A tyrosine lies on the open face of a β-sheet in the target, a DUF4783 domain-containing protein from Aureispira. Other aromatic side chains lie nearby, with charged residues and a loop completing the site.

Target sequence: MKTLLLLLVATTLYGQPDFKSVISAIKAGNTAGIGAYMDANVEVTVGDKDGIYAKSKAISVVSDFFKEHIPSNCSLVHSGAARDEASYYCIGNLSAKGAQYRVYIFFKKVGGTYLIQEMRFEKE

Starting minibinder, 65 residues: SPNETQDEINRYVFHKAAALYAIAKKQPGVTSELLEAAFKKLENGADSLKAADEIFDEAVEIVLQ

In silico complex, binder last:
């Protein structure tokens, strides 16, 4: 019996970011899944915390937020592009522990893929 | 890099889209069509931070009707 383990480094070569995968990962509290779309350095804003972190720290900051505010739903409201398509953003609604958050995610094209440069979770 | 690179201007404008959505949620009678028109206004972009503030004001006027 032969098990073929394919390690795919999923570099997204789309004409736009994978908004739905990121929103689904947020809904699931899957910060490793979010991290797959992060650039090497990401600005994260949660409540009063705002900082530019290396990816591993950015994942930890978002994970700590989700420990305190367990997601129950997240939906995509809107996504848009700059005219040159070098950057995109999206806006989402996050339901977490009975509270509502406005989610903002900024993506920049890096080497043919769109990577997260910024995430904001702001209580409504 | 200059403080006013096109990337920095685009990022500034897109922060304003999140603010626009927050404003729009508070306004009675804002349809999805009006909100999309206001988002489109921002996404047309600007070539300076001053111009970005001006298109934000225009986008807010769309949702305030």
């Amino acid at each position: 019996m032969k098990t073929l383990l394919l390690l795919l480094v999923a570099t997204t070569l789309y004409g736009q970011p994978d908004f739905k995968s990121v929103i689904s990962a947020i809904k699931a509290g899957n910060t490793a899944g979010i991290g797959a779309y992060m650039d090497a350095n990401v600005e994260v804003t949660v409540g009063d915390k705002d900082g530019i972190y290396a990816k591993s720290k950015a994942i930890s900051v978002v994970s700590d937020f989700f420990k305190e505010h367990i997601p129950s739903n997240c939906s995509l409201v809107h996504s848009g592009a700059a005219r040159d398509e070098a950057s995109y953003y999206c806006i989402g609604n996050l339901s977490a522990k009975g509270a509502q958050y406005r989610v903002y995610i900024f993506f920049k094209k890096v080497g043919g893929t769109y990577l997260i440069q910024e995430m904001r979770f702001e209580k409504e | 890099s200059p403080n006013e690179t096109q990337d920095e201007i685009n990022r500034y404008v897109f922060h304003k889209a999140a603010a626009l959505y927050a404003i729009a949620k508070k306004q009675p009678g804002v349809t999805s069509e009006l909100l999309e028109a206001a988002f489109k206004k921002l996404e047309n972009g600007a070539d300076s931070l001053k111009a970005a503030d001006e298109i934000f004001d225009e986008a807010v006027e769309i949702v305030l009707q």

The structures and binding changes described here all came from computer predictions, with nothing measured in the lab.

That tyrosine, target Y89, initially touched F14 and A17 on the binder's first helix and E43 on its second. Along helix 1, binder D7, R11 and K25 formed salt bridges with the target, while on helix 2, binder E36, F39 and E43 gathered around target H78. Each step made substitutions in the template, meaning the best design so far.

## Step 1: Position 11

R11→N, in the binder's first helix, gave higher predicted affinity. The arginine had formed salt bridges with target E43 and E118. Asparagine gave these up but stayed against target F106 and hydrogen-bonded to Y104 and E118, while binder H15 and A18 gained contact with target R120 and I91, respectively. The shorter polar side chain may have let the helix settle differently on the sheet. This variant became the template.

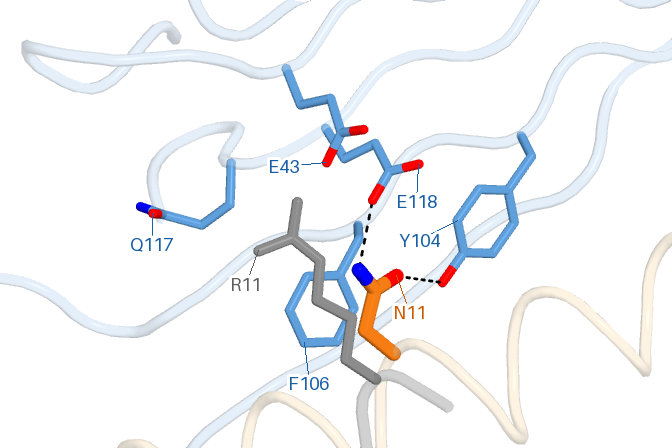
R11→N, with the old side chain in gray, the new one in orange, and target residues including E43, Y104, F106 and E118 in blue. These views use one predicted model apiece and draw its polar contacts as dashes; a bond that most other predictions lack is treated as absent in the text.

## Step 2: Along helix 1

With D7→E, N11→L, F14→L and A18→H, predicted affinity was much lower. Binder E7 kept the salt bridge to target K108, but L11 could not replace asparagine's hydrogen bonds, and L14 no longer reached the target's aromatic Y104 and F106. The binder shifted on the sheet. Either loss could have mattered, and the template was kept.

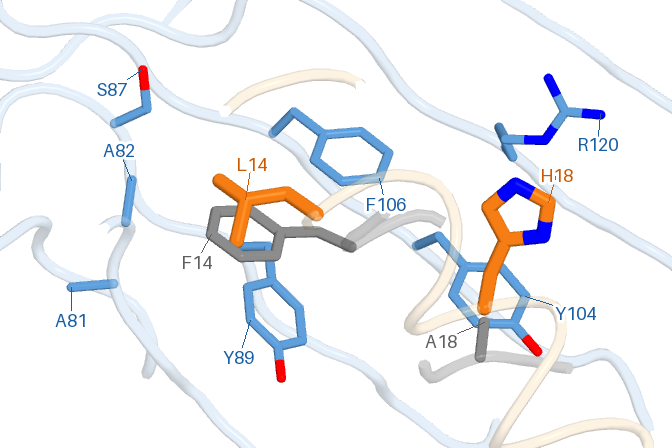
F14→L and A18→H beside target Y89, Y104 and F106.

## Step 3: Charges on both helices

A17→D, K25→M, F39→L and E43→R lowered predicted affinity sharply. The variant could not be placed reliably, so only the old contacts offer clues. Binder A17 had rested on target Y89, and binder E43 had hydrogen-bonded to target H78 and Y89. Adding one charge and reversing another beside that tyrosine plausibly disrupted the fit.

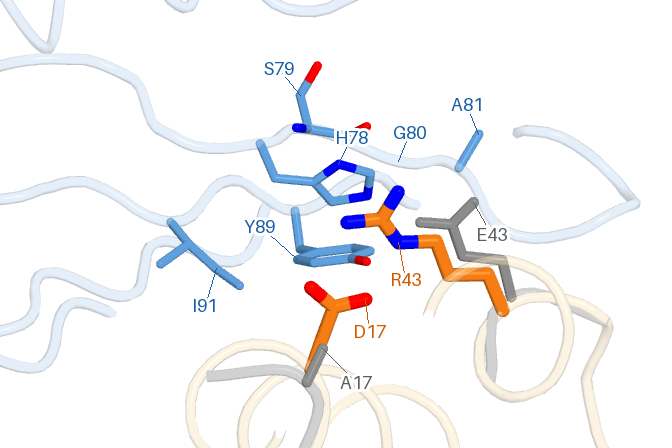
E43→R and A17→D, overlaid on the template's pose, near target H78 and Y89.

## Step 4: Position 25

Predicted affinity was far lower after K25→R in helix 1. The lysine had paired with target E124, and the variant had no dependable binding position. Arginine keeps the positive charge in a broader, flatter group, but the contacts do not explain so large an effect.

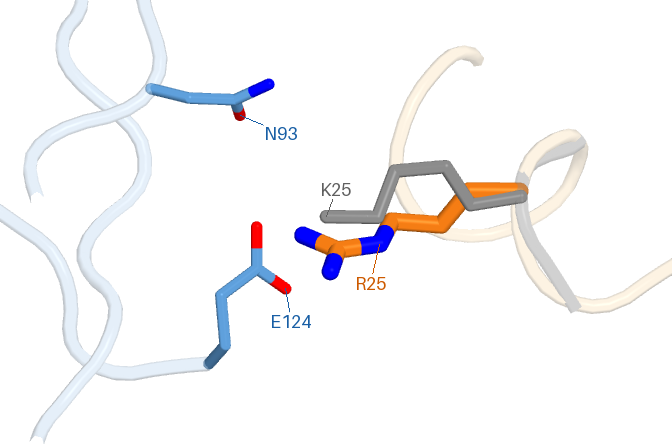
K25→R, superimposed on the template's pose, near target N93 and E124.

## Step 5: Position 44

N44→Q, in helix 2, raised predicted affinity. Either amide only grazed target R83, and the contact changes lay elsewhere. Binder N10 gained contact with A82 and a hydrogen bond to D84 in the target's loop, binder F14 reached target I105, and binder N11 lost its hydrogen bonding to target Y104. The benefit was therefore probably indirect. Q44 was carried forward.

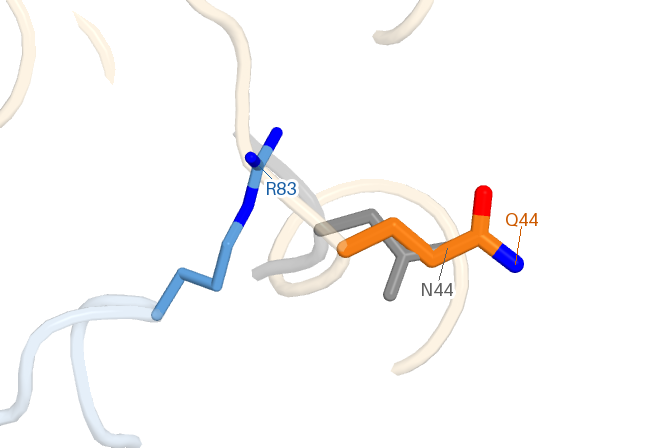
N44→Q next to target R83.

## Step 6: Both helices and a loop

Combining F14→M, K25→S, F39→Q and D47→E gave much lower predicted affinity. The binder moved, and M14 lay against target S87, Y88 and Y89, away from Y104 and F106. Binder Q39 hydrogen-bonded to target H78 but lost I91, and the salt bridges to target E124 and R83 disappeared. Aromatic packing and charge pairing were lost together, so their costs cannot be separated.

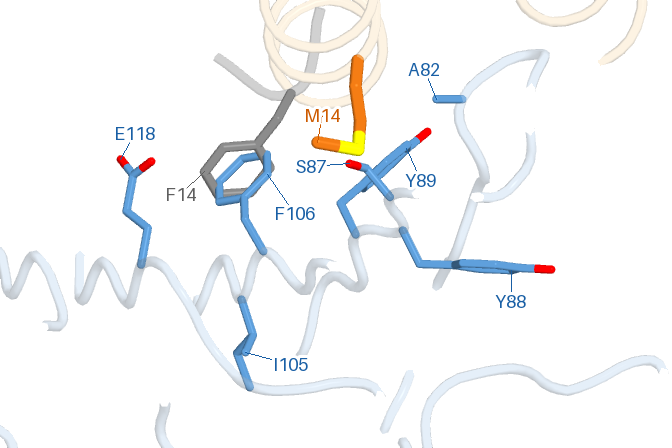
F14→M among target S87, Y88, Y89 and F106.

## Step 7: Arginine at position 11

The reversion N11→R made predicted affinity lower. Salt bridges to target E43 and E118 returned, but binder N10 lost its hydrogen bond to target D84, and binder F14 traded target I105 and E118 for A81, A82 and S87. In this background, the restored ion pairs apparently did not compensate for the changes around them. The template kept N11.

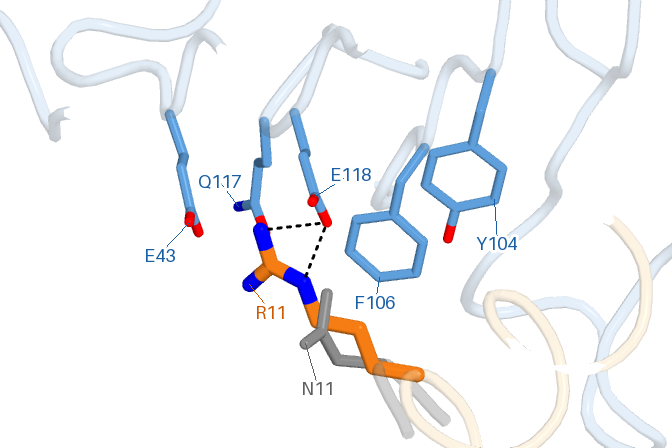
N11→R with target E43, Y104, F106 and E118.

## Step 8: Position 14

F14→T alone left predicted affinity far lower. From the middle of helix 1, the phenyl ring had touched target Y89, Y104, I105, F106, E118 and R120. Threonine met target A82, Y89 and F106 and hydrogen-bonded to Y104. A small polar side chain probably cannot cover this broad aromatic patch, even with a hydrogen bond in exchange.

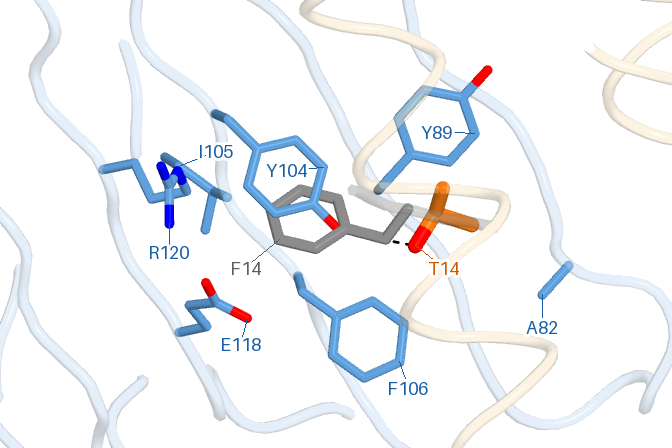
F14→T facing target Y89, Y104, I105 and F106.

## Step 9: Position 11 and helix 2

Together, N11→R, A38→L, F39→L and G45→E gave higher predicted affinity. Binder R11 again bridged to target E43 and E118, and L39 kept target H78 while giving up I91. Binder L38 made no consistent target contact, and E45 only brushed target R83, although its negative charge might suit that neighbor.

Since N11→R alone had been unfavorable in the same template, the helix 2 substitutions presumably offset or changed its effect, though none was isolated. All four entered the template.

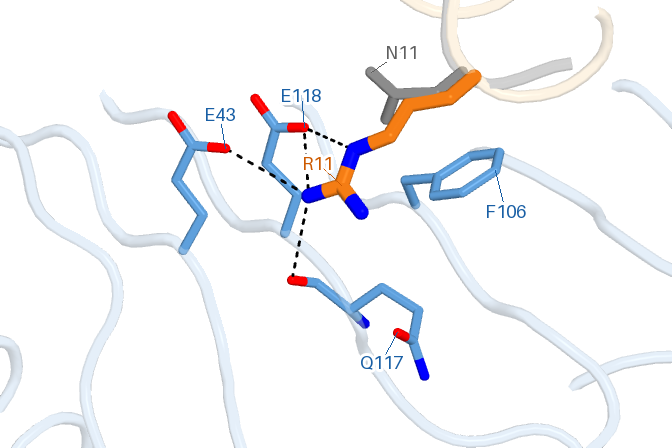
N11→R beside target E43, F106 and E118.

## Step 10: Positions 7, 10, 14 and 36

Predicted affinity fell steeply with D7→E, N10→T, F14→R and E36→S. No reliable complex emerged. In the template, binder N10 had hydrogen-bonded to target D84, and binder E36 to target H78. Putting a charge where F14 had covered the target's aromatic patch is a likely cause, consistent with step 8, but the other substitutions may have contributed.

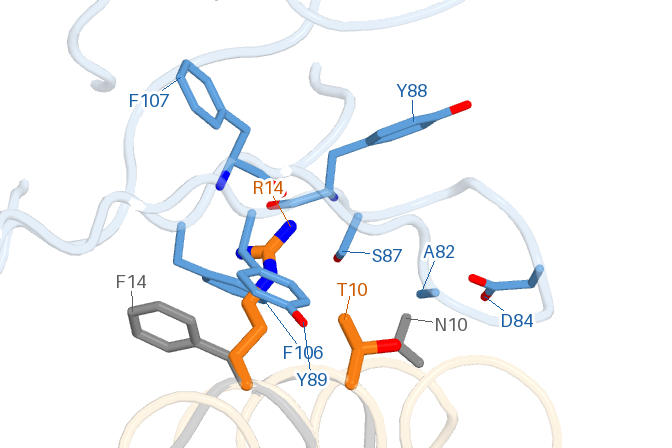
F14→R and N10→T, overlaid on the template's pose, near target D84, Y89 and F106.

## Step 11: Position 39

L39→I, in helix 2, resulted in much lower predicted affinity. Both isomers leaned on target H78, and the only contact lost was between binder D47 and target R83. Isoleucine branches closer to the backbone and may fit this helix less comfortably, but the contacts leave the size of the drop unexplained.

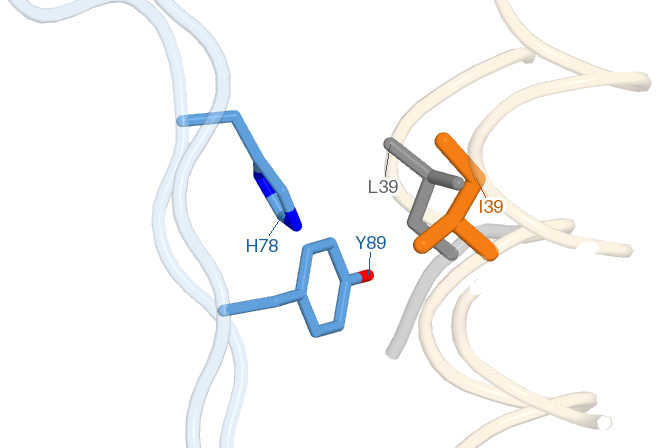
L39→I next to target H78 and Y89.

## Step 12: Position 43

After E43→L in the binder's second helix, predicted affinity was far lower. Leucine still touched target G80 and Y89 but could not make glutamate's hydrogen bonds to H78 and Y89. Binder F14 also lost target Y104, I105 and E118. This suggests that the glutamate's polar contacts helped position both helices.

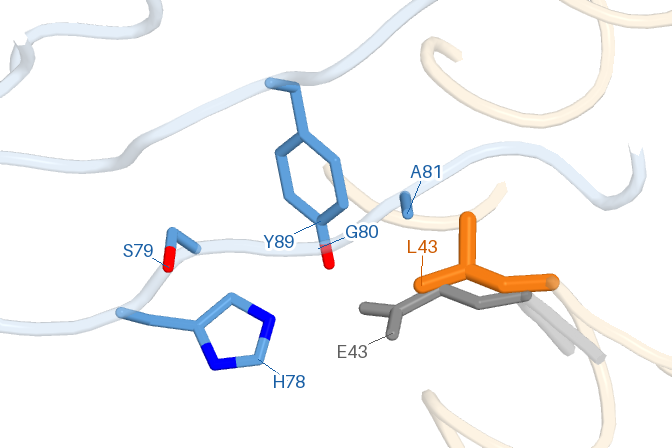
Binder E43→L beside target H78, G80 and Y89.

## Step 13: Helix 2 and the following loop

L39→I, E45→A, A46→S and D47→F lowered predicted affinity greatly. Binder I39 stayed on target H78 and F47 lay against target R83, while A45 had no lasting contact and binder R11 lost its packing against target E118. L39→I had been costly alone and may account for the result. Removing acidic residues near the target's arginine could have added to it.

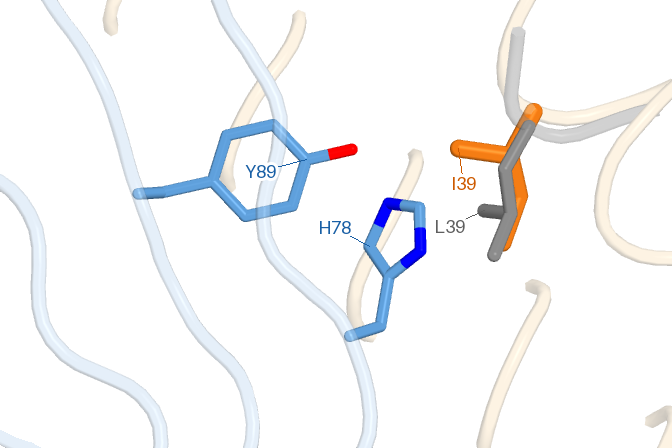
L39→I with target H78 and Y89.

## Step 14: Positions 7, 21, 39 and 47

The variant with D7→E, Y21→L, L39→A and D47→E had lower predicted affinity. Binder Y21 had rested on target I91 and R102, whereas L21 met target H78, which the small A39 scarcely reached. Binder E7 kept its pairing with target K108 and E47 gained one with target R83, but binder R11 lost its bridge to target E43. The losses seem to have outweighed the new ion pair.

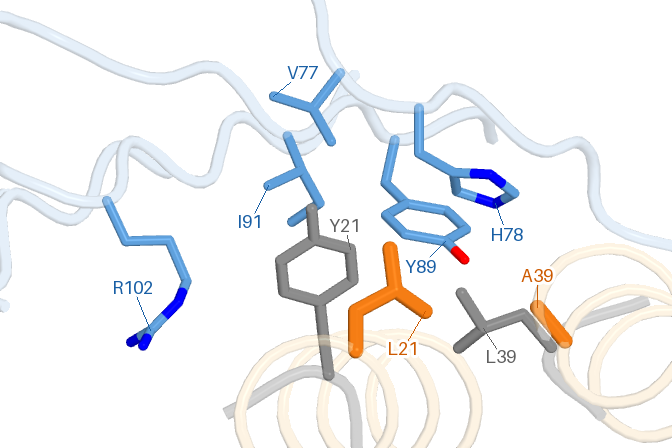
Y21→L and L39→A near target H78, I91 and R102.

## Step 15: Positions 11, 18, 43 and 44

Much lower predicted affinity followed R11→L, A18→K, E43→Q and Q44→R. Binder Q43 and R44 preserved their predecessors' contacts, which points toward helix 1. There, L11 touched target F106 but formed no salt bridges, and K18 brought a positive charge close to target R120. Lost attraction and added repulsion are both plausible causes.

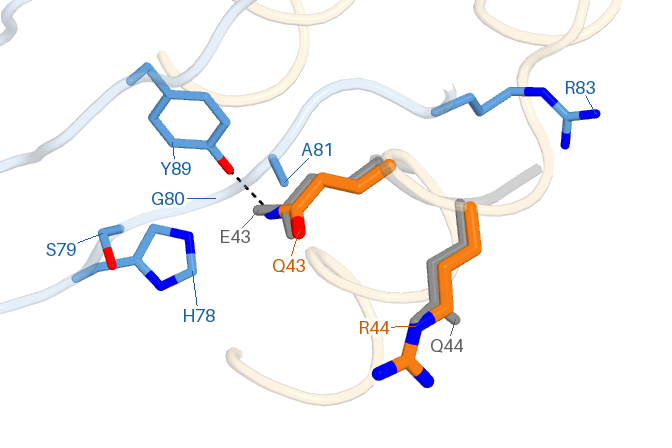
Binder E43→Q and Q44→R beside target H78, R83 and Y89.

## Step 16: The rim of the interface

Q6→E, A22→S, Q44→N and E45→K left predicted affinity essentially unchanged. Binder S22 gained a hydrogen bond to target E122, while binder E6 sat near the like charge of target D84. Binder N44 kept the backbone hydrogen bond with target R83, which K45 only skimmed. These effects may have been small or may have cancelled out. The template stayed the same.

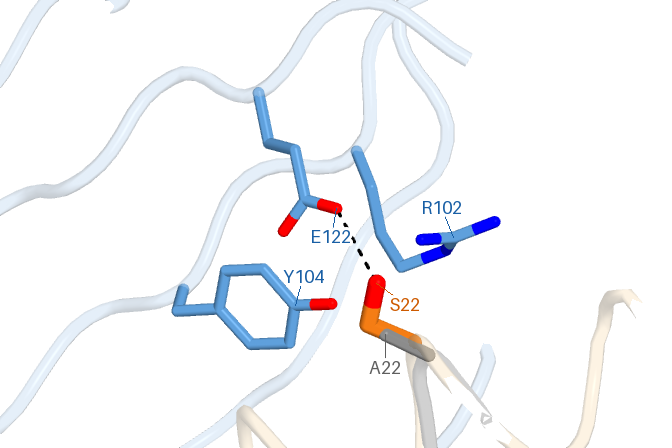
A22→S with target R102, Y104 and E122.

## Step 17: Position 21 and helix 2

With Y21→M, L39→F, E43→L and E45→D, predicted affinity was far lower. Binder M21 and F39 both contacted target H78 and I91, and L43 made a hydrogen bond between its backbone and that of target R83. However, the side-chain hydrogen bonds from binder E43 were gone, as was that from binder E36 to target H78. As in step 12, nonpolar contact appeared to be a poor replacement.

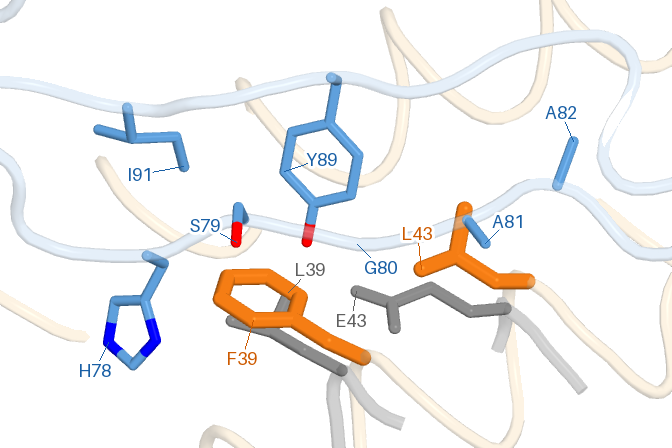
Binder E43→L and L39→F among target H78, G80, Y89 and I91.

## Step 18: Positions 7, 10, 21 and 47

D7→E, N10→D, Y21→R and D47→I made predicted affinity much lower. The binder's placement was too uncertain to assign contacts. Judging from the template, binder D10 would have faced target D84 and binder R21 would have faced target R102, so repulsion between like charges is a reasonable guess.

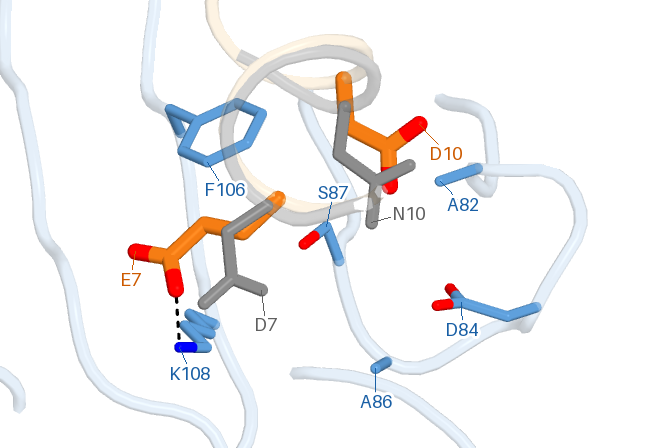
N10→D and D7→E, superimposed on the template's pose, near target D84, S87 and K108.

## The final design and what the target wants

The best design came from step 9, with far higher predicted affinity than the start. It carried A38→L, F39→L, N44→Q and G45→E, while position 11 had returned to arginine.

Final sequence: SPNETQDEINRYVFHKAAALYAIAKKQPGVTSELLEALLKKLEQEADSLKAADEIFDEAVEIVLQ

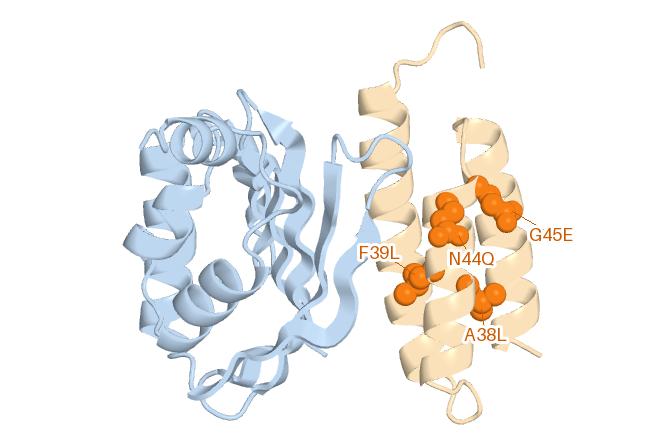
The final complex, with the target in pale blue, the binder in pale orange, and side chains that differ from the start as orange spheres.

On the binder's first helix, the predictions favored a large aromatic side chain at position 14, covering target Y89, Y104 and F106. Around it, the best design paired D7 with target K108, hydrogen-bonded the neutral N10 to target D84, and laid Y21 against target I91 and R102. Position 11 suited a polar partner for target E118, either asparagine or arginine depending on the rest of the sequence.

On the second helix, the predictions favored glutamate at 43, hydrogen-bonding to target H78 and Y89, with binder E36 and L39 also meeting that histidine. Glutamine at 44, beside target R83, helped in a way that seemed indirect.

The clearest things to avoid were a small polar residue at binder position 14, a nonpolar one at 43, and the seemingly conservative K25→R and L39→I. Less directly, the combined substitutions argued against leucine at 11 and against new charges at 10, 17, 18 and 21, where the binder faced either a like charge or the ring of target Y89.